Biochemist: What surface of the target does the binder cover?

Structural biologist: A mostly helical patch, mixing aromatic and charged side chains, on a transposase IS200-like domain-containing protein from Candidatus Buchananbacteria. All structures and binding changes here are computed, not measured.

Biochemist: The target sequence is: MANKKDPHRPPHLLRDETYYFITSRTLDGPRYFNSPEKKKMLIEIINKALKKCNFSCQNWVVLDNHYQLIIYVKESKNLGDFIKSINGASARMVNKIDKVKGRKIWYQYWDKCLEGESDFWTHVNYNHYNPVKHGYVNKMEDYEFSSYREYLKRYGKEFMDEYFEIYPVRLVGFDD

The starting nanobody, numbered sequentially rather than by an antibody scheme, is: EVQLVESGGGLVQAGGSLRLSCVASGINFYGSLMAWYRQPPGNERDWVATIGIRRKQYADSVKGRFTVSRDNAKNTLYLQMNSLEPEDTATYYCWDEFRRIWGQGTLVTVSS

Backbone model:
Amino acid sequence: MANKKDPHRPPHLLRDETYYFITSRTLDGPRYFNSPEKKKMLIEIINKALKKCNFSCQNWVVLDNHYQLIIYVKESKNLGDFIKSINGASARMVNKIDKVKGRKIWYQYWDKCLEGESDFWTHVNYNHYNPVKHGYVNKMEDYEFSSYREYLKRYGKEFMDEYFEIYPVRLVGFDD
Amino acid sequence: EVQLVESGGGLVQAGGSLRLSCVASGINFYGSLMAWYRQPPGNERDWVATIGIRRKQYADSVKGRFTVSRDNAKNTLYLQMNSLEPEDTATYYCWDEFRRIWGQGTLVTVSS
Repeated sequence: MANKKDPHRPPHLLRDETYYFITSRTLDGPRYFNSPEKKKMLIEIINKALKKCNFSCQNWVVLDNHYQLIIYVKESKNLGDFIKSINGASARMVNKIDKVKGRKIWYQYWDKCLEGESDFWTHVNYNHYNPVKHGYVNKMEDYEFSSYREYLKRYGKEFMDEYFEIYPVRLVGFDD
Repeated sequence: EVQLVESGGGLVQAGGSLRLSCVASGINFYGSLMAWYRQPPGNERDWVATIGIRRKQYADSVKGRFTVSRDNAKNTLYLQMNSLEPEDTATYYCWDEFRRIWGQGTLVTVSS
């Protein structure tokens, strides 16, 4: 049932004190967040929402037309408001920057409660590889708008390469 | 219920050695990403070492002196500390990265 493309998804069973994988995409895929300034603005909005909801972000990537997060969710009742605040504020700000009125930015988001350590690391690698998958860069370390450089600093290159091999991105059931 | 219990701390003279243990219960220990942190008196917790499935990594301040290891059959994480210095004085904690769980800590005091 995970990762079905269905614009009308049934409600998910929400769990507290665990990790969620979040992805949110622009309506029909336009690259509205196609500059460093727009990506930094989106990152700032995400950080504000994390603080407000008392969530912490373990892993992230921001691309031109979607963002993907792994967050630790203390109280799952706040998850909908978290995503709504990000998408609402970022849509208003990017439309203001582009001097456009009435443009719908976001289409749908997907959330998945991560099941165990293998699922967690597979999705970490999925997010970090996403800019390579979509042709933004040739190497994960060359993309500024992801958590990969933070992971490199924390764990080192050899460790990250080992975990990428052990938990390959092909195990993710979600394809963006 | 996951729990982490550290042991092996104590008083040791500079230049000495000590081995810390962290026993994990309520988890499948194999494949867990585990770490040691330490909190010097009056300071924040500092990262010391991380062990994954096959790789180990160390803070620069402990490289060559400390060795992290695991015994998966006993669900136990170890920190072997050699050539101890007074600056190594701290409460040492084990950490489960995925489950975000700290142990209660074990105090190491290195006297000159």

What does R100N do in the binder's CDR3?

Structural biologist: The modelled interaction gets weaker. Neither the start nor this mutant has a reliable placement on the target, so contacts cannot explain why. The start remains the baseline.

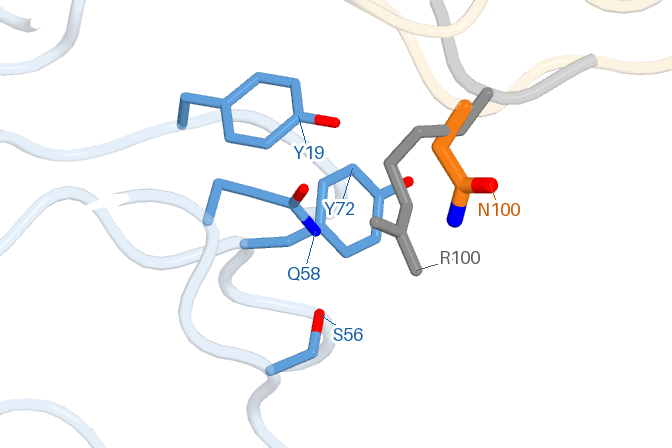
R100N near target Tyr19, Ser56, Gln58 and Tyr72, with the old side chain gray, the new one orange and target residues blue. Only one of the repeated predictions is pictured each time, with dashes for its possible hydrogen bonds; a bond that most other predictions lack is treated as absent in the text.

Biochemist: And R55T, in CDR2?

Structural biologist: It is predicted to bind far more tightly. The binder now settles into a defined position, where Thr55 rests against target Glu158 and Phe159 and hydrogen-bonds to Glu162. A short side chain offering both a methyl and a hydroxyl probably suits this mixed surface better than a long arginine. This becomes the baseline.

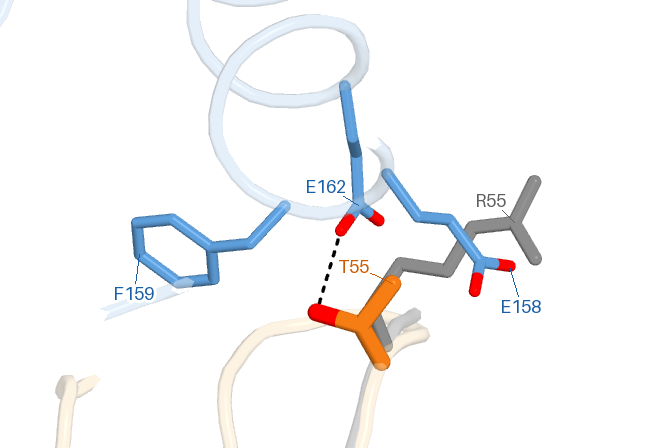
R55T with target Glu158, Phe159 and Glu162.

Biochemist: What about F98H, in CDR3?

Structural biologist: That is predicted to be harmful. Like phenylalanine, histidine lies against target Tyr19, Gly116, Glu117 and Phe120 and makes a backbone hydrogen bond to Tyr19, but its smaller, more polar ring may fill the site less well. Elsewhere, binder Thr50 and Gln57 gain contact with target Phe159, while Leu33 loses its backbone bond to Glu117 and Arg100 leaves Tyr72. Phe98 stays.

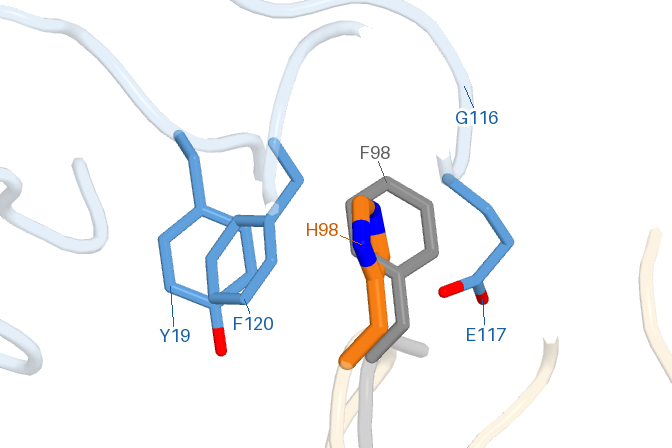
F98H with target Tyr19, Gly116, Glu117 and Phe120.

Biochemist: How does S32G fare, in CDR1?

Structural biologist: It is predicted to be harmless, with no real gain. Serine and glycine both just graze target Glu117, so the hydroxyl seems to contribute little at this stage. The baseline keeps serine.

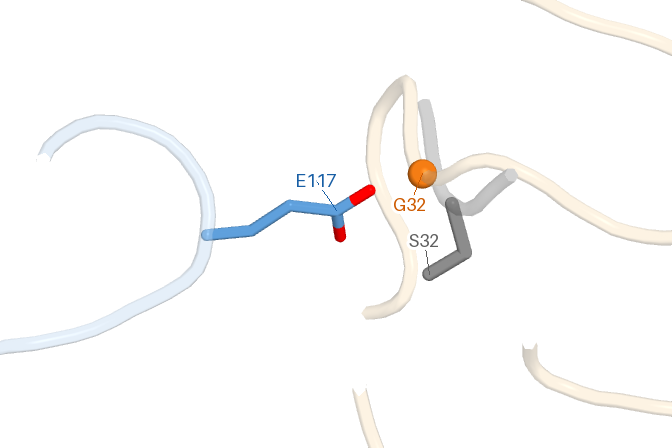
S32G with target Glu117.

Biochemist: Suppose S32V, L33W and T55A come together?

Structural biologist: The mutant is predicted to bind more weakly and is dropped. Val32 only brushes the target. Trp33 keeps leucine's contacts with target Trp121, Tyr155 and Phe159 and adds Tyr163, but lacks the backbone bond to Glu117. Ala55 has no hydroxyl to offer Glu162, and binder Gln57 loses its bond to the Tyr155 backbone. Those losses may outweigh the extra packing, though no single mutation can be blamed.

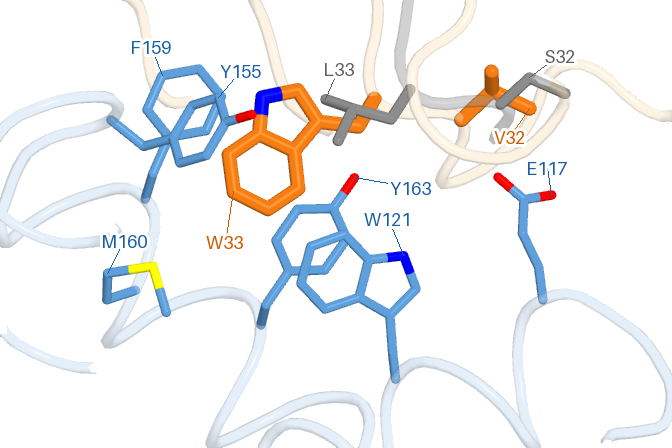
L33W and S32V with target Glu117, Trp121, Tyr155, Phe159 and Tyr163.

Biochemist: And L33Y with G52N and F98E?

Structural biologist: The modelled interaction gets much weaker, and the binder has no dependable position. The baseline stands. Its Leu33 and Phe98 lie against aromatic target residues, and Gly52 skims Phe159 and Tyr163. Crowding could be responsible, as could putting a negative charge beside target Glu117.

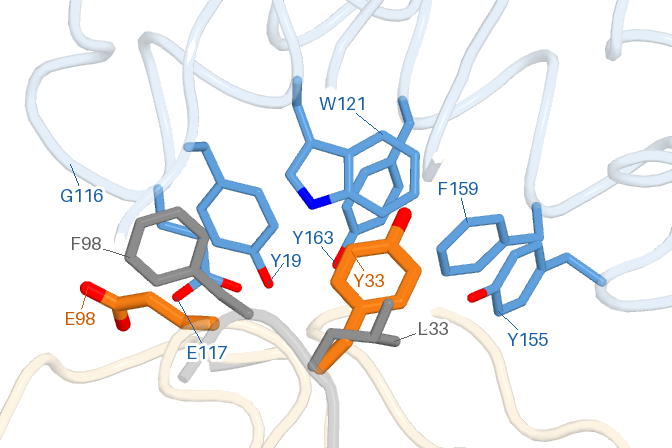
L33Y and F98E, laid onto the baseline pose, with target Tyr19, Glu117, Trp121 and Phe159.

Biochemist: What happens with G52N, T55D and E97G?

Structural biologist: This set is predicted to be very harmful and is discarded. No trustworthy complex emerges. Asp55 would face the target's acidic Glu158 and Glu162, Asn52 adds bulk, and Gly97 gives up glutamate's salt bridge to Arg154 and hydrogen bond to Tyr155. Any of these might matter.

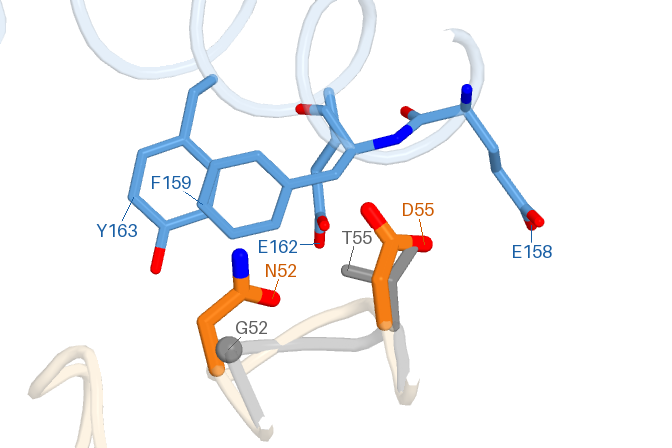
T55D and G52N, laid onto the baseline pose, with target Glu158, Phe159, Glu162 and Tyr163.

Biochemist: How about S32E, L33V and R54N?

Structural biologist: Predicted binding is far weaker, again without a reliable placement, so the baseline holds. Val33 shortens a side chain lying against target aromatics. Binder Arg54 forms salt bridges with target Glu162 and Glu165, which asparagine cannot, and Glu32 would sit near Glu117. A poorer charge match is plausible, but the mutations are not separated.

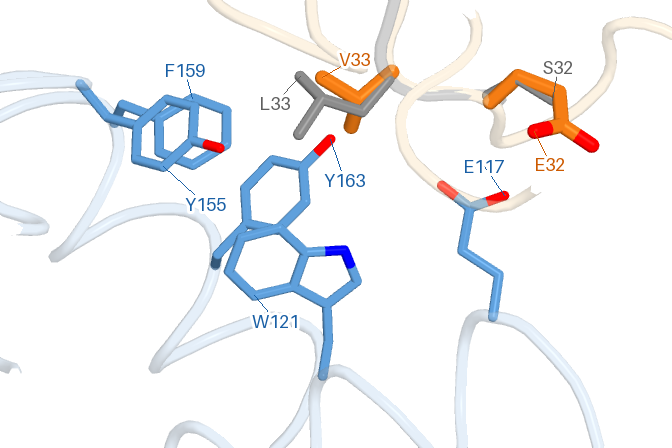
L33V and S32E, laid onto the baseline pose, with target Glu117, Trp121, Tyr155, Phe159 and Tyr163.

Biochemist: What does Q57V do, in CDR2?

Structural biologist: The modelled interaction gets much stronger. Glutamine lies against target Tyr155 and hydrogen-bonds to its backbone, whereas valine keeps only the packing. A compact, nonpolar side chain apparently suits that ring better than a flexible, polar one, even at the cost of a hydrogen bond. Val57 joins Thr55 in the baseline.

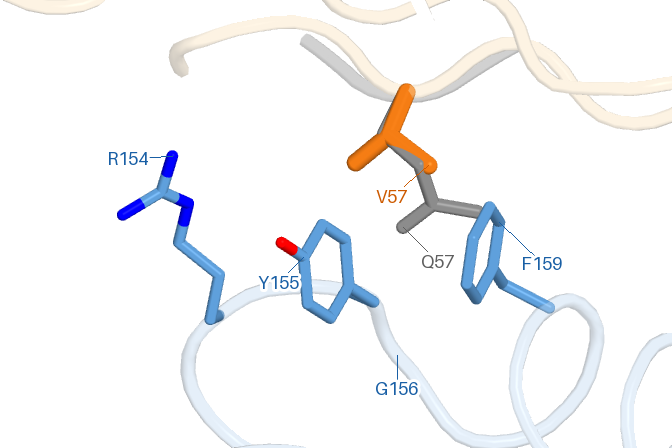
Q57V with target Arg154, Tyr155, Gly156 and Phe159.

Biochemist: And S32K, L33V and E97F together?

Structural biologist: They are predicted to be harmful and are not kept. Binder Lys32 and Arg99 gain salt bridges to target Glu117, and Phe97 meets Phe120 and Trp121. However, Val33 trades Tyr155 for Tyr163 and lacks the backbone bond to Glu117. In CDR2, Ile53 leaves target Tyr167 and Thr55 loses a backbone bond to Glu162. The gains may come at the expense of that loop's fit.

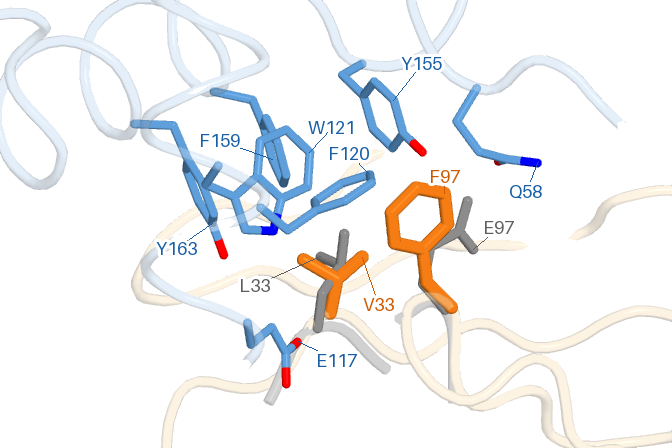
L33V and E97F with target Glu117, Phe120, Trp121, Tyr155, Phe159 and Tyr163.

Biochemist: What about E97F alone?

Structural biologist: The modelled interaction is essentially unchanged, so Glu97 stays. In this baseline the glutamate only skims target Tyr19 and Tyr155. Phenylalanine reaches Phe120 and Trp121, and binder Arg99 pairs with Glu117, yet these bring no net benefit. The previous mutant's loss therefore probably involves its other mutations.

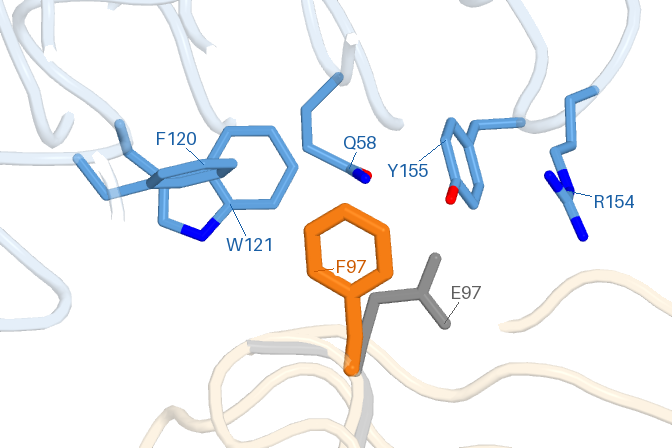
E97F with target Gln58, Phe120, Trp121, Arg154 and Tyr155.

Biochemist: What comes of F29I, Y30K and L33V, all in CDR1?

Structural biologist: This mutant is predicted to bind more tightly and becomes the baseline. Positions 29 and 30 make no lasting target contact before or after. Val33 retains the backbone bond to target Glu117, stays against Trp121 and Phe159, and swaps Tyr155 for Tyr163. Binder Glu97 now rests on Tyr155, while Tyr37 loses a hydrogen bond to Arg154. The loop may sit better, but valine cannot take the credit alone, and it also appears in mutants that fare worse.

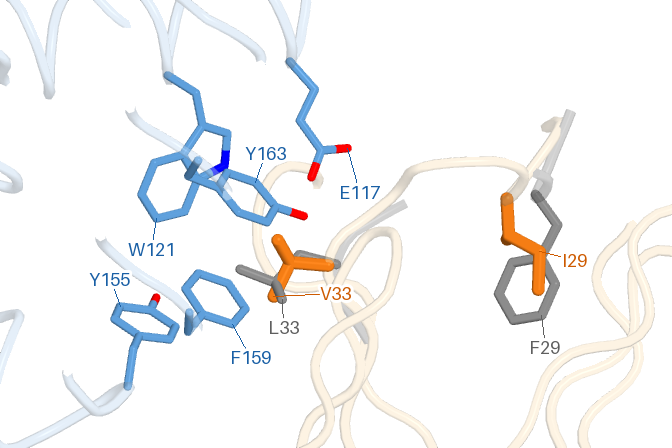
L33V and F29I with target Glu117, Trp121, Tyr155, Phe159 and Tyr163.

Biochemist: And G52Y, E97D and R100G?

Structural biologist: They are predicted to be very harmful, leaving no credible placement, and are rejected. Tyr52 puts a large ring where there was no side chain. Asp97 may be too short for the bonds glutamate makes here to target Arg154 and Tyr155, and Gly100 removes arginine's packing against Tyr19 and Tyr72.

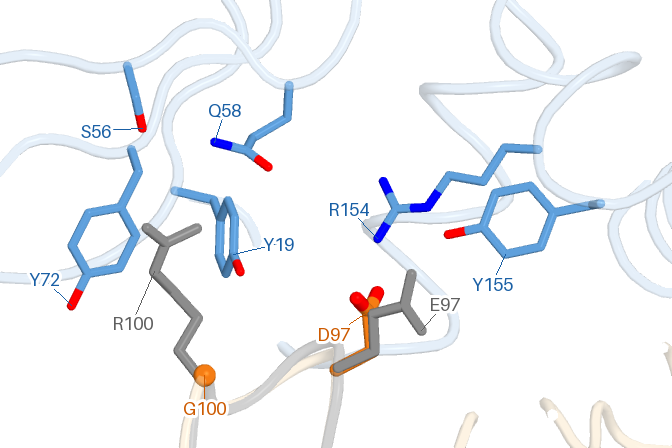
E97D and R100G, laid onto the baseline pose, with target Tyr19, Tyr72, Arg154 and Tyr155.

Biochemist: What does G52V do by itself?

Structural biologist: The modelled interaction gets much weaker, so glycine stays. Valine presses on target Phe159 and Tyr163, which glycine hardly reaches, and binder Arg99 pairs with Glu117. But neighboring Ile53 loses its backbone bond to Tyr163 and its packing against Tyr163 and Tyr167. Glycine probably lets CDR2 lie close, which also fits the results for mutants carrying asparagine or tyrosine here.

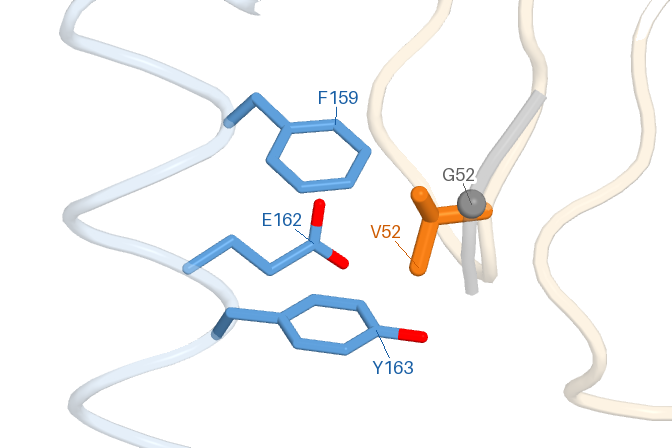
G52V with target Phe159, Glu162 and Tyr163.

Biochemist: How does S32I fare?

Structural biologist: It is predicted to bind more weakly and is not adopted. In this baseline, Ser32 hydrogen-bonds to target Glu117, while isoleucine can only lean against it. Binder Arg99 gains a salt bridge to Glu117, but Ile53 loses Tyr167. A bulky, nonpolar group seems a poor neighbor for the carboxylate.

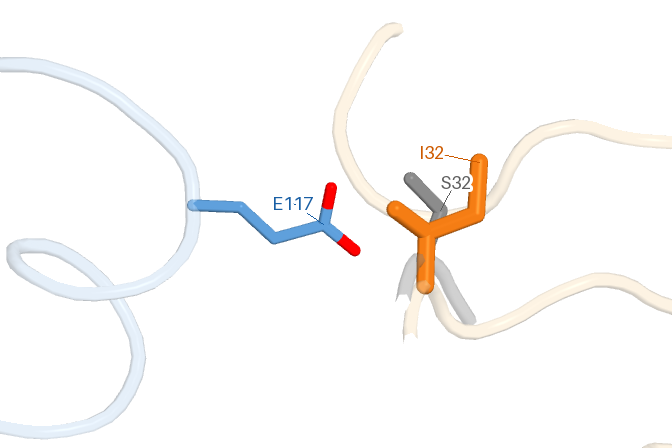
S32I with target Glu117.

Biochemist: And S32N?

Structural biologist: That mutation is predicted to be harmful, so serine remains. Asparagine is polar, yet it touches target Glu117 without making serine's hydrogen bond. Since glycine is tolerated in an earlier baseline, small size may matter here as well as the bond.

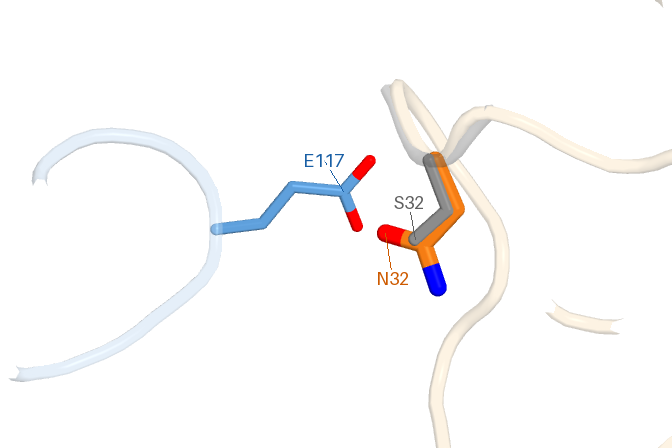
S32N with target Glu117.

Biochemist: Which design is best overall?

Structural biologist: The one carrying F29I, Y30K, L33V, R55T and Q57V. It is predicted to bind far more tightly than the start, with a confidently modelled interface.

Its sequence is: EVQLVESGGGLVQAGGSLRLSCVASGINIKGSVMAWYRQPPGNERDWVATIGIRTKVYADSVKGRFTVSRDNAKNTLYLQMNSLEPEDTATYYCWDEFRRIWGQGTLVTVSS

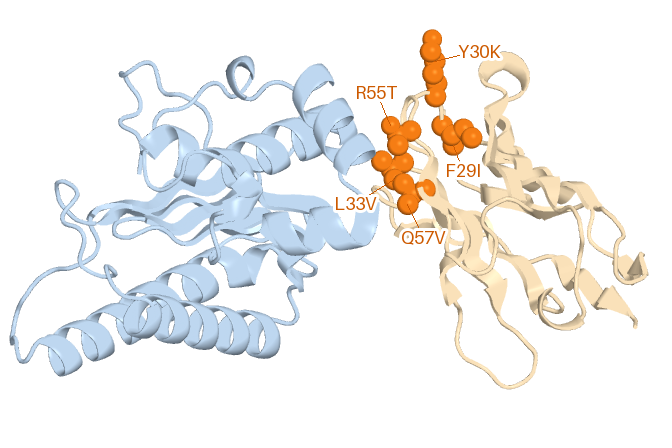
The final complex, with the target pale blue, the binder pale orange and side chains that differ from the start as orange spheres.

Biochemist: So what does this target want from a binder?

Structural biologist: The predictions favor compact side chains against its aromatic surface: binder Val57 and Thr50 on target Tyr155, Val33 on Trp121, Phe159 and Tyr163, and Ile53 on Tyr163, Ile166 and Tyr167. Thr55 supplies both packing and a hydrogen bond to Glu162, which Arg54 meets with a positive charge. Position 52 favors glycine, and position 32 a small residue such as serine beside Glu117.

In CDR3, they favor phenylalanine at 98 against target Tyr19 and Phe120. Arg100 lies against Tyr19 and Tyr72, and Glu97 pairs with Arg154, though phenylalanine is tolerated at 97 in an earlier baseline.

They argue against bulk at 32 or 52 and, less certainly, against new acidic residues facing target Glu117, Glu158 or Glu162. Extra contacts appear to be a poor trade when they pull Ile53 away from the target.